# Binder design notes: PIN domain nuclease from *Streptacidiphilus jiangxiensis*

The binder covers a mostly greasy surface on the target, built from two neighboring helices, part of a third, and the strand and tail at the chain's end, with charged residues around its rim. The target is a PIN domain nuclease, a component of a bacterial toxin-antitoxin system. The binder is a 65-residue minibinder made of three helices.

Target sequence: MTSSSLRAVPDASAVLAFVFDEQGAHAVEQLLPVSAIGTDNLTEVLVRCHARGYQRTGQELAADLQALGLQVVNGTTADQAARAAELVHLSKLEKDKHNGRTLARGDGQALALAERLGLPVVTGDTLWTELQHLVQVQIALFR

Starting design: MTAREIIEELLYDLNLFGLDPETREFFREVLEDVIELFGDDDDPSAFREYLEDRRKIIDRIREER

The two are predicted to dock like this:
């Protein structure tokens, strides 16, 4: 790959489904060469891998994910942080419409990064498709 | 076998049952973009080597030893 073309921001659920070969892993596998992830969401992925008993170190896994093409976006602007917090807040205002489900901090961070990059976000969480009216980017399910 | 033929088989194998047509089209567009990174190469061995190298890394990620 001589030039990186970004096409999507997978959330932690998408990356975890790929790592553990869960439903939809094949779709995420094809996405990785054109995907971006923020450092906070990468941390979430690594923490959740560890919690599930993953044996390799976070450094080893992060290196392999990057070798598959996942681009780690360093740095979060204050506008991204504010937008992530706003999305979490707005999801809470609507929680009765969504069976009490709301966005977590990491969900807001993935969505805010996707909005800043102008890219679709890819997730396994159907709540996000119910929140499409709140976000400026296309939401796609990988499963 | 050409890079395009390999990607067409990947599209078929993805079988995105239950997803709406717009999401299926999004994934098709992604795969076509990946092809374009390799599809101008008349030497299919480079694309096969790329896929083999990726498979080794994926196997390493998923090894539970």
């Amino acid at each position: 790959m001589t030039s990186s073309s970004l096409r999507a921001v997978p959330d932690a659920s998408a990356v975890l489904a790929f790592v553990f070969d869960e439903q939809g892993a094949h779709a995420v596998e094809q996405l990785l060469p054109v995907s971006a992830i923020g450092t906070d969401n990468l941390t979430e992925v690594l923490v959740r891998c560890h919690a599930r008993g993953y044996q390799r170190t976070g450094q080893e896994l992060a290196a392999d994910l990057q070798a598959l093409g996942l681009q780690v976006v360093n740095g979060t602007t204050a506008d991204q942080a504010a937008r992530a917090a706003e999305l979490v807040h707005l999801s809470k205002l609507e929680k009765d419409k969504h069976n009490g489900r709301t966005l977590a901090r990491g969900d807001g961070q993935a969505l805010a990064l996707a909005e800043r990059l102008g890219l679709p976000v890819v997730t396994g969480d159907t709540l996000w498709t119910e929140l499409q009216h709140l976000v400026q980017v296309q939401i796609a399910l990988f499963r | 076998m050409t890079a395009r033929e390999i990607i067409e088989e990947l599209l078929y194998d993805l079988n995105l049952f239950g997803l709406d047509p717009e999401t299926r089209e999004f994934f098709r567009e992604v795969l076509e973009d990946v092809i374009e990174l390799f599809g101008d190469d008349d030497d299919p061995s480079a694309f096969r080597e790329y896929l083999e190298d990726r498979r080794k890394i994926i196997d390493r990620i998923r090894e539970e030893r």

On the target, F18, V19, A27, L31, L61 and L68 form the helical part of the greasy surface, and V122, A140, L141 and F142 line its far side. The charged residues R7, D21, E29, R56 and D64 sit among and around them. In the starting design, helix 2 of the binder lay over L31 and the strand side, while helix 3 ran along F18, E29, D64 and L68.

All structures here are models, and whether each change helped or hurt binding was computed, never tested by experiment. Each design below was built on the incumbent, the best design up to that point.

## R62Q/R65D

R62, on helix 3, hydrogen-bonded to the backbone of target F18 and formed a salt bridge with target D21. R65, in the end loop, had no steady contact. For R62Q/R65D, we expected binding to be on par with the incumbent's, so the incumbent stayed. Q62 kept the bond to F18's backbone and its contact with D21, but not the salt bridge. The surviving polar bond may have been enough to hold this edge.

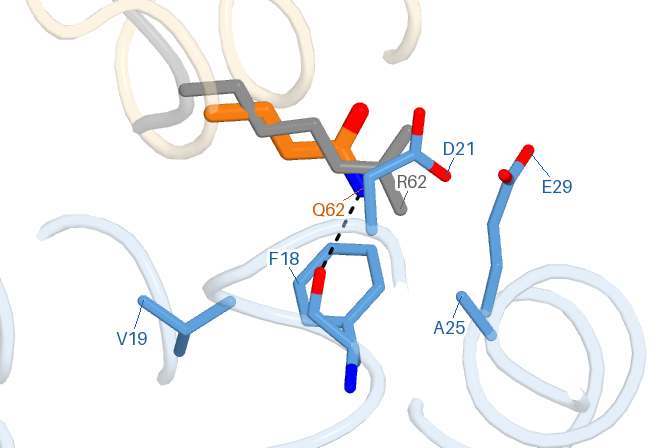
R62Q with target residues F18, V19, D21, A25 and E29; the old side chain is gray, the new one orange and the target blue. Dashes in these pictures mark polar contacts in a single prediction; the text goes by what most predictions agree on, which may be fewer bonds.

## R54N/I58V

Both positions are on helix 3. R54 hydrogen-bonded to the backbones of target E29 and L68 and also lay against P33. I58 was packed among F18, E29 and L68. It was the R54N/I58V variant that was assessed here, and its predicted binding was on par with that of the incumbent, which stayed. N54 touched only L68, while V58 kept all three of its neighbors. Valine is only slightly smaller than isoleucine, which probably explains why that contact survived.

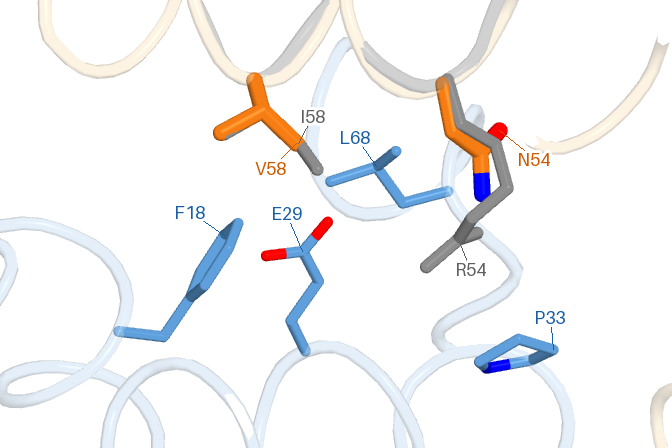
I58V and R54N beside target residues F18, E29, P33 and L68.

## V30F/R62V

V30, on helix 2, rested on target L31. R62 still held F18's backbone and D21. Status of V30F/R62V: predicted affinity greatly diminished versus the incumbent, which stayed. The model settled on no trustworthy placement, so there were no new contacts to read. Phenylalanine is much bulkier than valine, and valine cannot replace arginine's charge; either change could be to blame.

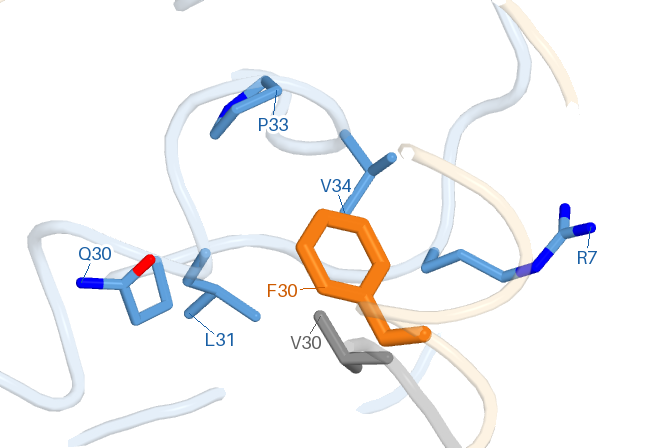
V30F laid onto the earlier design's pose, near target residues R7, Q30, L31, P33 and V34.

## R54M/R55Q

R54 held the backbones of target E29 and L68, and its neighbor R55 formed a salt bridge with E29. With R54M/R55Q, the binder likely ranked far below the incumbent, which was kept. Again the model gave no reliable pose. Together the mutations removed two positive charges facing the acidic E29, a plausible reason for the loss, though the pair cannot be separated.

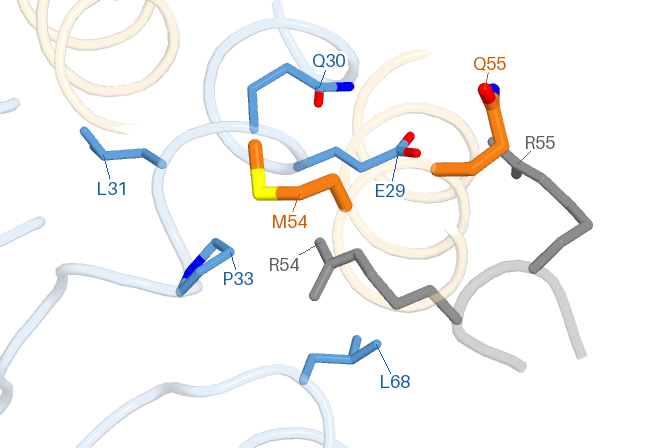
R54M and R55Q laid onto the earlier design's pose, with target residues E29, Q30, L31, P33 and L68.

## L19D/R55P/I61V

L19, in the loop after helix 1, was packed against target L141, F142 and R143. R55 paired with E29. I61, on helix 3, filled a pocket formed by F18, V19, L61 and D64, and its backbone bonded to Y54. In the L19D/R55P/I61V variant, the binder's predicted hold on the target was much weaker, and the incumbent stayed. No dependable pose emerged. Proline tends to break helices and aspartate is a poor match for a greasy patch, so I61V is the mildest suspect of the three.

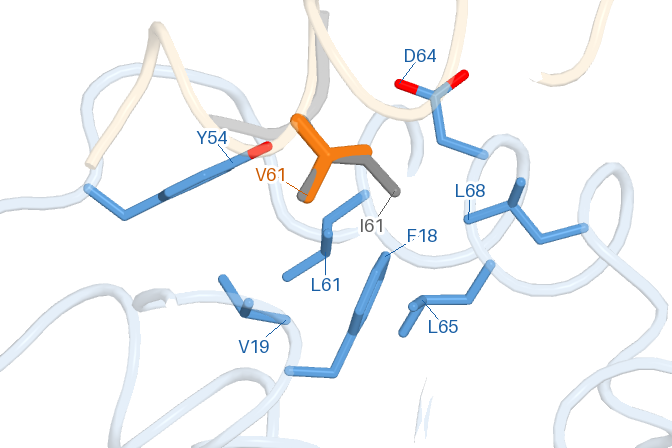
I61V with target residues F18, V19, Y54, L61, D64, L65 and L68.

## E9I/V34Q

E9, on helix 1, had no steady contact with the target. V34, on helix 2, lay against target P33. For E9I/V34Q, we expected binding to be stronger than the incumbent's, and both mutations were carried forward. Q34 gave up P33 for a hydrogen bond to the backbone of target Q30, while I9 still touched nothing steadily. The new polar bond is the likelier contributor, but E9I was not tested apart from it.

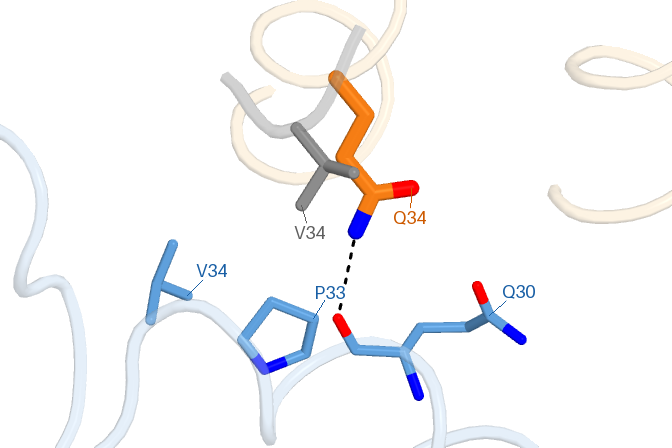
V34Q facing target residues Q30, P33 and V34.

## G18V/E22A

G18, in the loop after helix 1, made no steady contact. E22, at the start of helix 2, touched target Q138. It was the G18V/E22A variant that was assessed here, and its predicted binding was stronger than that of the incumbent; both mutations were carried forward. V18 now packed on F142, and A22 kept only a trace of Q138. Nearby, F17 picked up Q23 and R143, while L19 let go of R143 and F26 of V122. The greasy side chain that glycine lacks probably helped at F142.

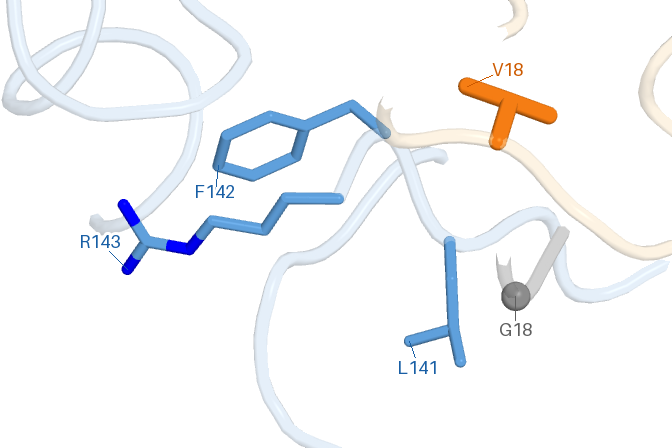
G18V, with the old binder laid onto the new pose, beside target residues L141, F142 and R143.

## D13E/T23S/E49K

D13, on helix 1, and E49, on helix 3, had no steady contacts. T23, on helix 2, packed on target A140. Status of D13E/T23S/E49K: predicted affinity improved over the incumbent, with all three mutations carried forward. S23 kept A140, added L141 and hydrogen-bonded to L141's backbone. F26 regained V122 and reached A140, and F27 touched F142. Serine's smaller size may have allowed the closer fit, but the other two mutations could have contributed.

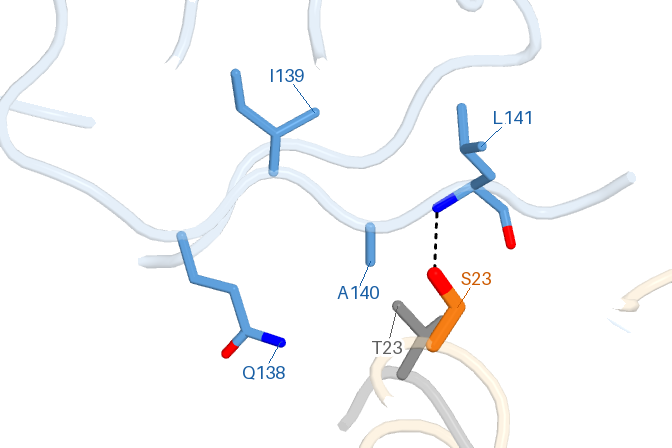
T23S near target residues Q138, I139, A140 and L141.

## F17N/F27M

F17, at the end of helix 1, packed on target Q23, G24 and R143. F27, on helix 2, sat among A27, L31 and F142. With F17N/F27M, the binder likely ranked far below the incumbent, which was kept. N17 lost every steady contact, and M27 lost F142. Swapping a large aromatic ring for a small polar group plausibly emptied the F17 site, though F27M may share the blame.

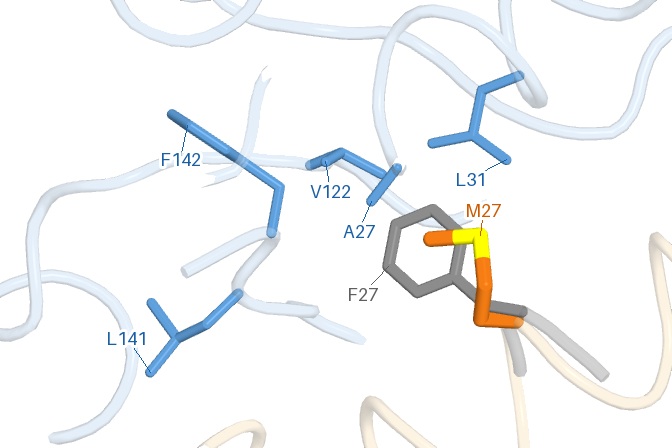
F27M with target residues A27, L31, V122, L141 and F142.

## F26Y/V30A

F26, on helix 2, packed on target L31, P120, V122 and A140. V30, one turn along, rested on L31. In the F26Y/V30A variant, the binder's predicted hold on the target was weaker, and the incumbent stayed. Y26 kept all four neighbors and added a hydrogen bond to R7's backbone, whereas A30 hardly reached L31. The smaller alanine is therefore the likelier cause.

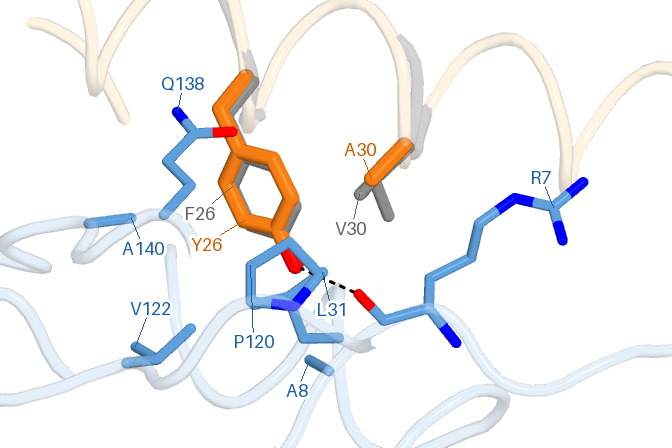
F26Y and V30A with target residues R7, A8, L31, P120, V122, Q138 and A140.

## L14I/F26W

L14, on helix 1, packed on target H26 and A27. F26 still covered L31, P120, V122 and A140. For L14I/F26W, we expected binding to be on par with the incumbent's, so neither mutation was carried forward. I14 added Q30, and W26 added A8, while S23 lost A140. Tryptophan, also aromatic and greasy, seems to be accommodated here, though one mutation could have masked the other.

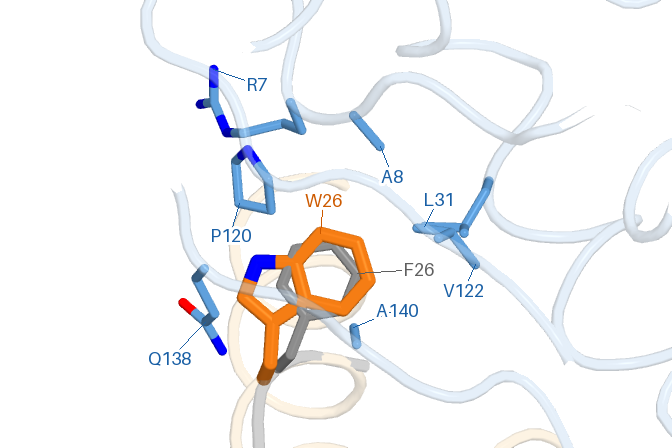
F26W with target residues R7, A8, L31, P120, V122, Q138 and A140.

## F27Y/L31E

F27 again faced target A27, L31 and F142. L31 of the binder, on the same helix, packed on target Q30. It was the F27Y/L31E variant that was assessed here, and its predicted binding was far weaker than that of the incumbent, which stayed. Y27 bonded to L141's backbone but lost F142, E31 hardly met Q30, and F17 lost all three of its partners. Glutamate's charge in place of a greasy leucine is one likely cause; the tyrosine's effect cannot be separated from it.

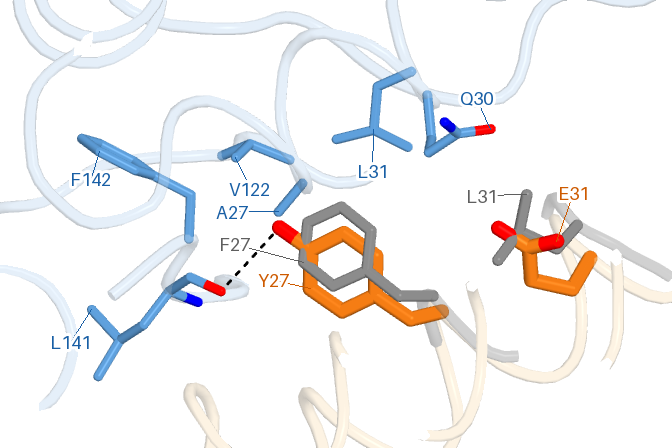
F27Y and L31E with target residues A27, Q30, L31, V122, L141 and F142.

## F17N/R54V

F17 packed on target Q23, G24 and R143, and R54 bonded to the backbones of E29 and L68. Status of F17N/R54V: predicted affinity greatly diminished versus the incumbent, which stayed. N17 again had no steady contact, and V54 only grazed L68. V18 lost F142 and S23 lost L141, although L19 regained R143. Both mutations gave up real contacts, so the loss cannot be assigned to one.

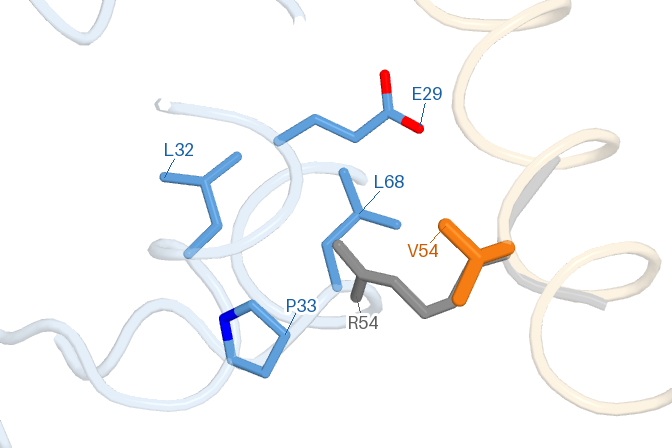
R54V with target residues E29, L32, P33 and L68.

## L14I/R60E

L14 packed on target H26 and A27. R60, on helix 3, formed a salt bridge with D64 but also sat close to the like-charged R56. With L14I/R60E, the binder likely ranked above the incumbent, and both mutations were carried forward. I14 added Q30, and E13 now touched H26. E60, however, lay near the like-charged D64, so the contacts do not explain why this swap was tolerated, or which mutation helped.

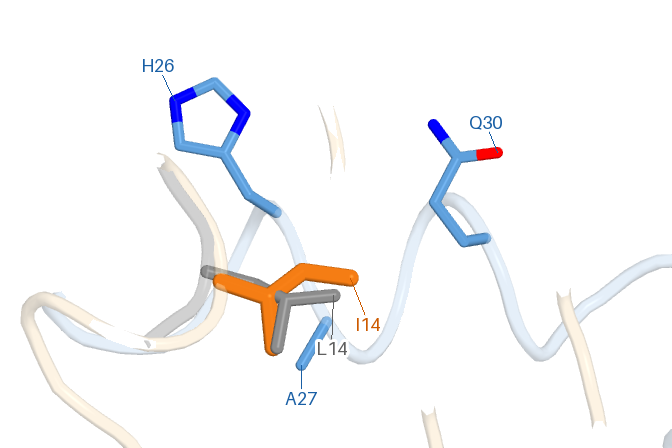
L14I facing target residues H26, A27 and Q30.

## L10D/L31F/R62Q

L10, on helix 1, only brushed target Q30. The binder's L31 packed on Q30, and R62 held F18's backbone and D21. In the L10D/L31F/R62Q variant, the binder's predicted hold on the target was much weaker, and the incumbent stayed. D10 gained a hydrogen bond to H26, F31 kept Q30, and Q62 lost only its salt bridge and its packing on F18. E13 lost H26 and I14 lost Q30. These changes look too small to account for so large a drop.

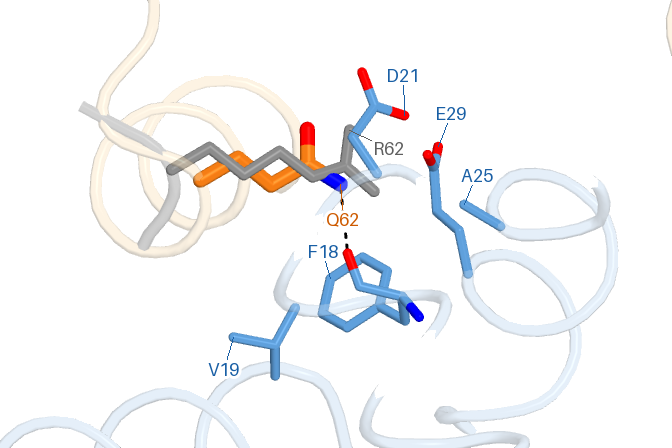
R62Q with target residues F18, V19, D21, A25 and E29.

## F17E/I57V

F17 packed on target Q23, G24 and R143. I57, on helix 3, packed on D64 and L68. For F17E/I57V, we expected binding to be far weaker than the incumbent's, and the incumbent was kept. V57 held both of its neighbors, but E17 had no steady contact and V18 lost F142, even as L19 gained F142 and R143. Losing the aromatic ring is the likelier cause, since V57 changed so little.

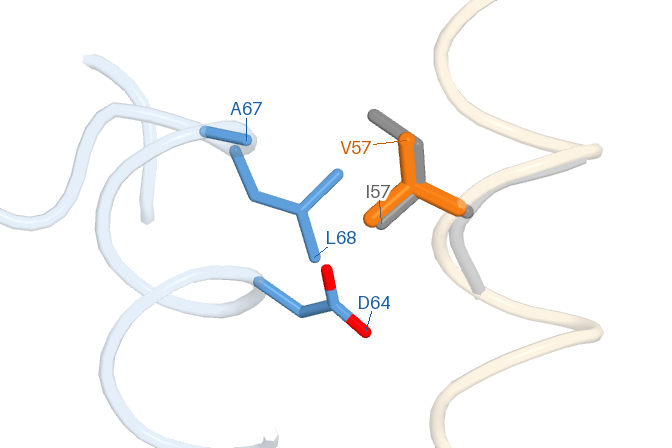
I57V with target residues D64, A67 and L68.

## F27L/R54F

F27 sat among target A27, L31 and F142, and R54 held the backbones of E29 and L68. It was the F27L/R54F variant that was assessed here, and its predicted binding was far weaker than that of the incumbent, which stayed. The model offered no trustworthy pose. Phenylalanine cannot make arginine's polar bonds, and leucine lacks an aromatic ring, so either mutation could be responsible.

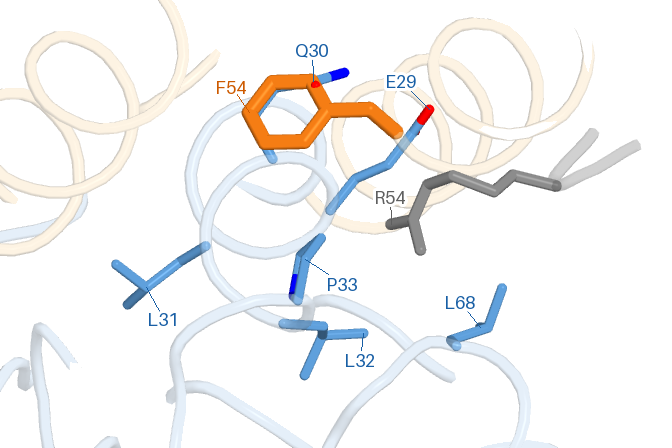
R54F laid onto the earlier design's pose, near target residues E29, Q30, L31, L32, P33 and L68.

## I58W/E64T

I58 packed on target F18, E29 and L68. E64, in the end loop, formed a salt bridge with R56 and bonded to its backbone. Status of I58W/E64T: predicted affinity diminished versus the incumbent, which stayed. W58 kept its three neighbors, and T64 bonded to Y54 but lost the salt bridge. R54 traded its backbone bonds for one to Q30, R62 paired with E29, and I14 lost Q30. Tryptophan's bulk may have forced this reshuffling, though the lost charge at 64 could matter as much.

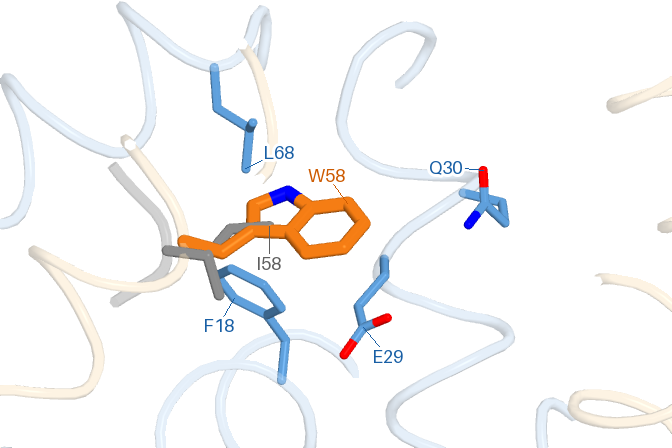
I58W with target residues F18, E29, Q30 and L68.

## The best design

The overall best was the incumbent carrying E9I, D13E, L14I, G18V, E22A, T23S, V34Q, E49K and R60E. Its predicted binding was far stronger than the starting design's.

Best design: MTAREIIEILLYEINLFVLDPASREFFREVLEDQIELFGDDDDPSAFRKYLEDRRKIIDEIREER

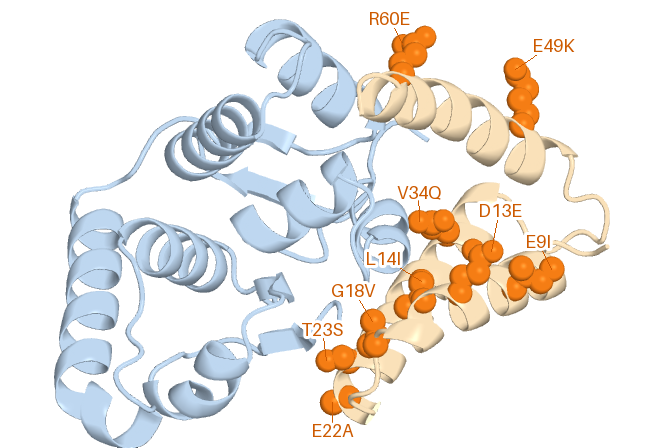
The whole complex, with the target pale blue, the binder pale orange and the side chains that differ from the start shown as orange spheres.

## What this target wants from a binder

The predictions favor large aromatic side chains where the binder meets the target's greasy center and tail. F17 is the clearest case: asparagine (twice) and glutamate each lost its contacts, and all three designs fell far behind, though always with a second mutation present. F27 also looks worth keeping, since methionine, tyrosine and leucine all appeared in much weaker designs, again in company. Position 26 seems more forgiving of another aromatic. At position 30, a mid-sized greasy residue such as valine is the safer choice, as designs with phenylalanine or alanine there both lost ground.

Along helix 3, the predictions favor greasy residues of moderate size at 57 and 58, facing F18, D64 and L68. Around them, positive charge suits the acidic E29 and D21: R55 is best kept, and R54 should at least stay polar, since asparagine was tolerated there in one pairing while methionine, valine and phenylalanine all came with large losses. R62 is less clear, because glutamine was harmless in one design and part of a much weaker one in another. E64 makes a sensible partner for R56.

Small polar groups that reach the target's backbone also look useful, as with S23 at L141 and Q34 at Q30, and so does a greasy V18 against F142. What to avoid is acidic or otherwise polar residues at greasy contact sites such as 17, 19 and 31, and proline within helix 3. Because every design combined mutations, these are leanings, and single changes would be the best way to test them.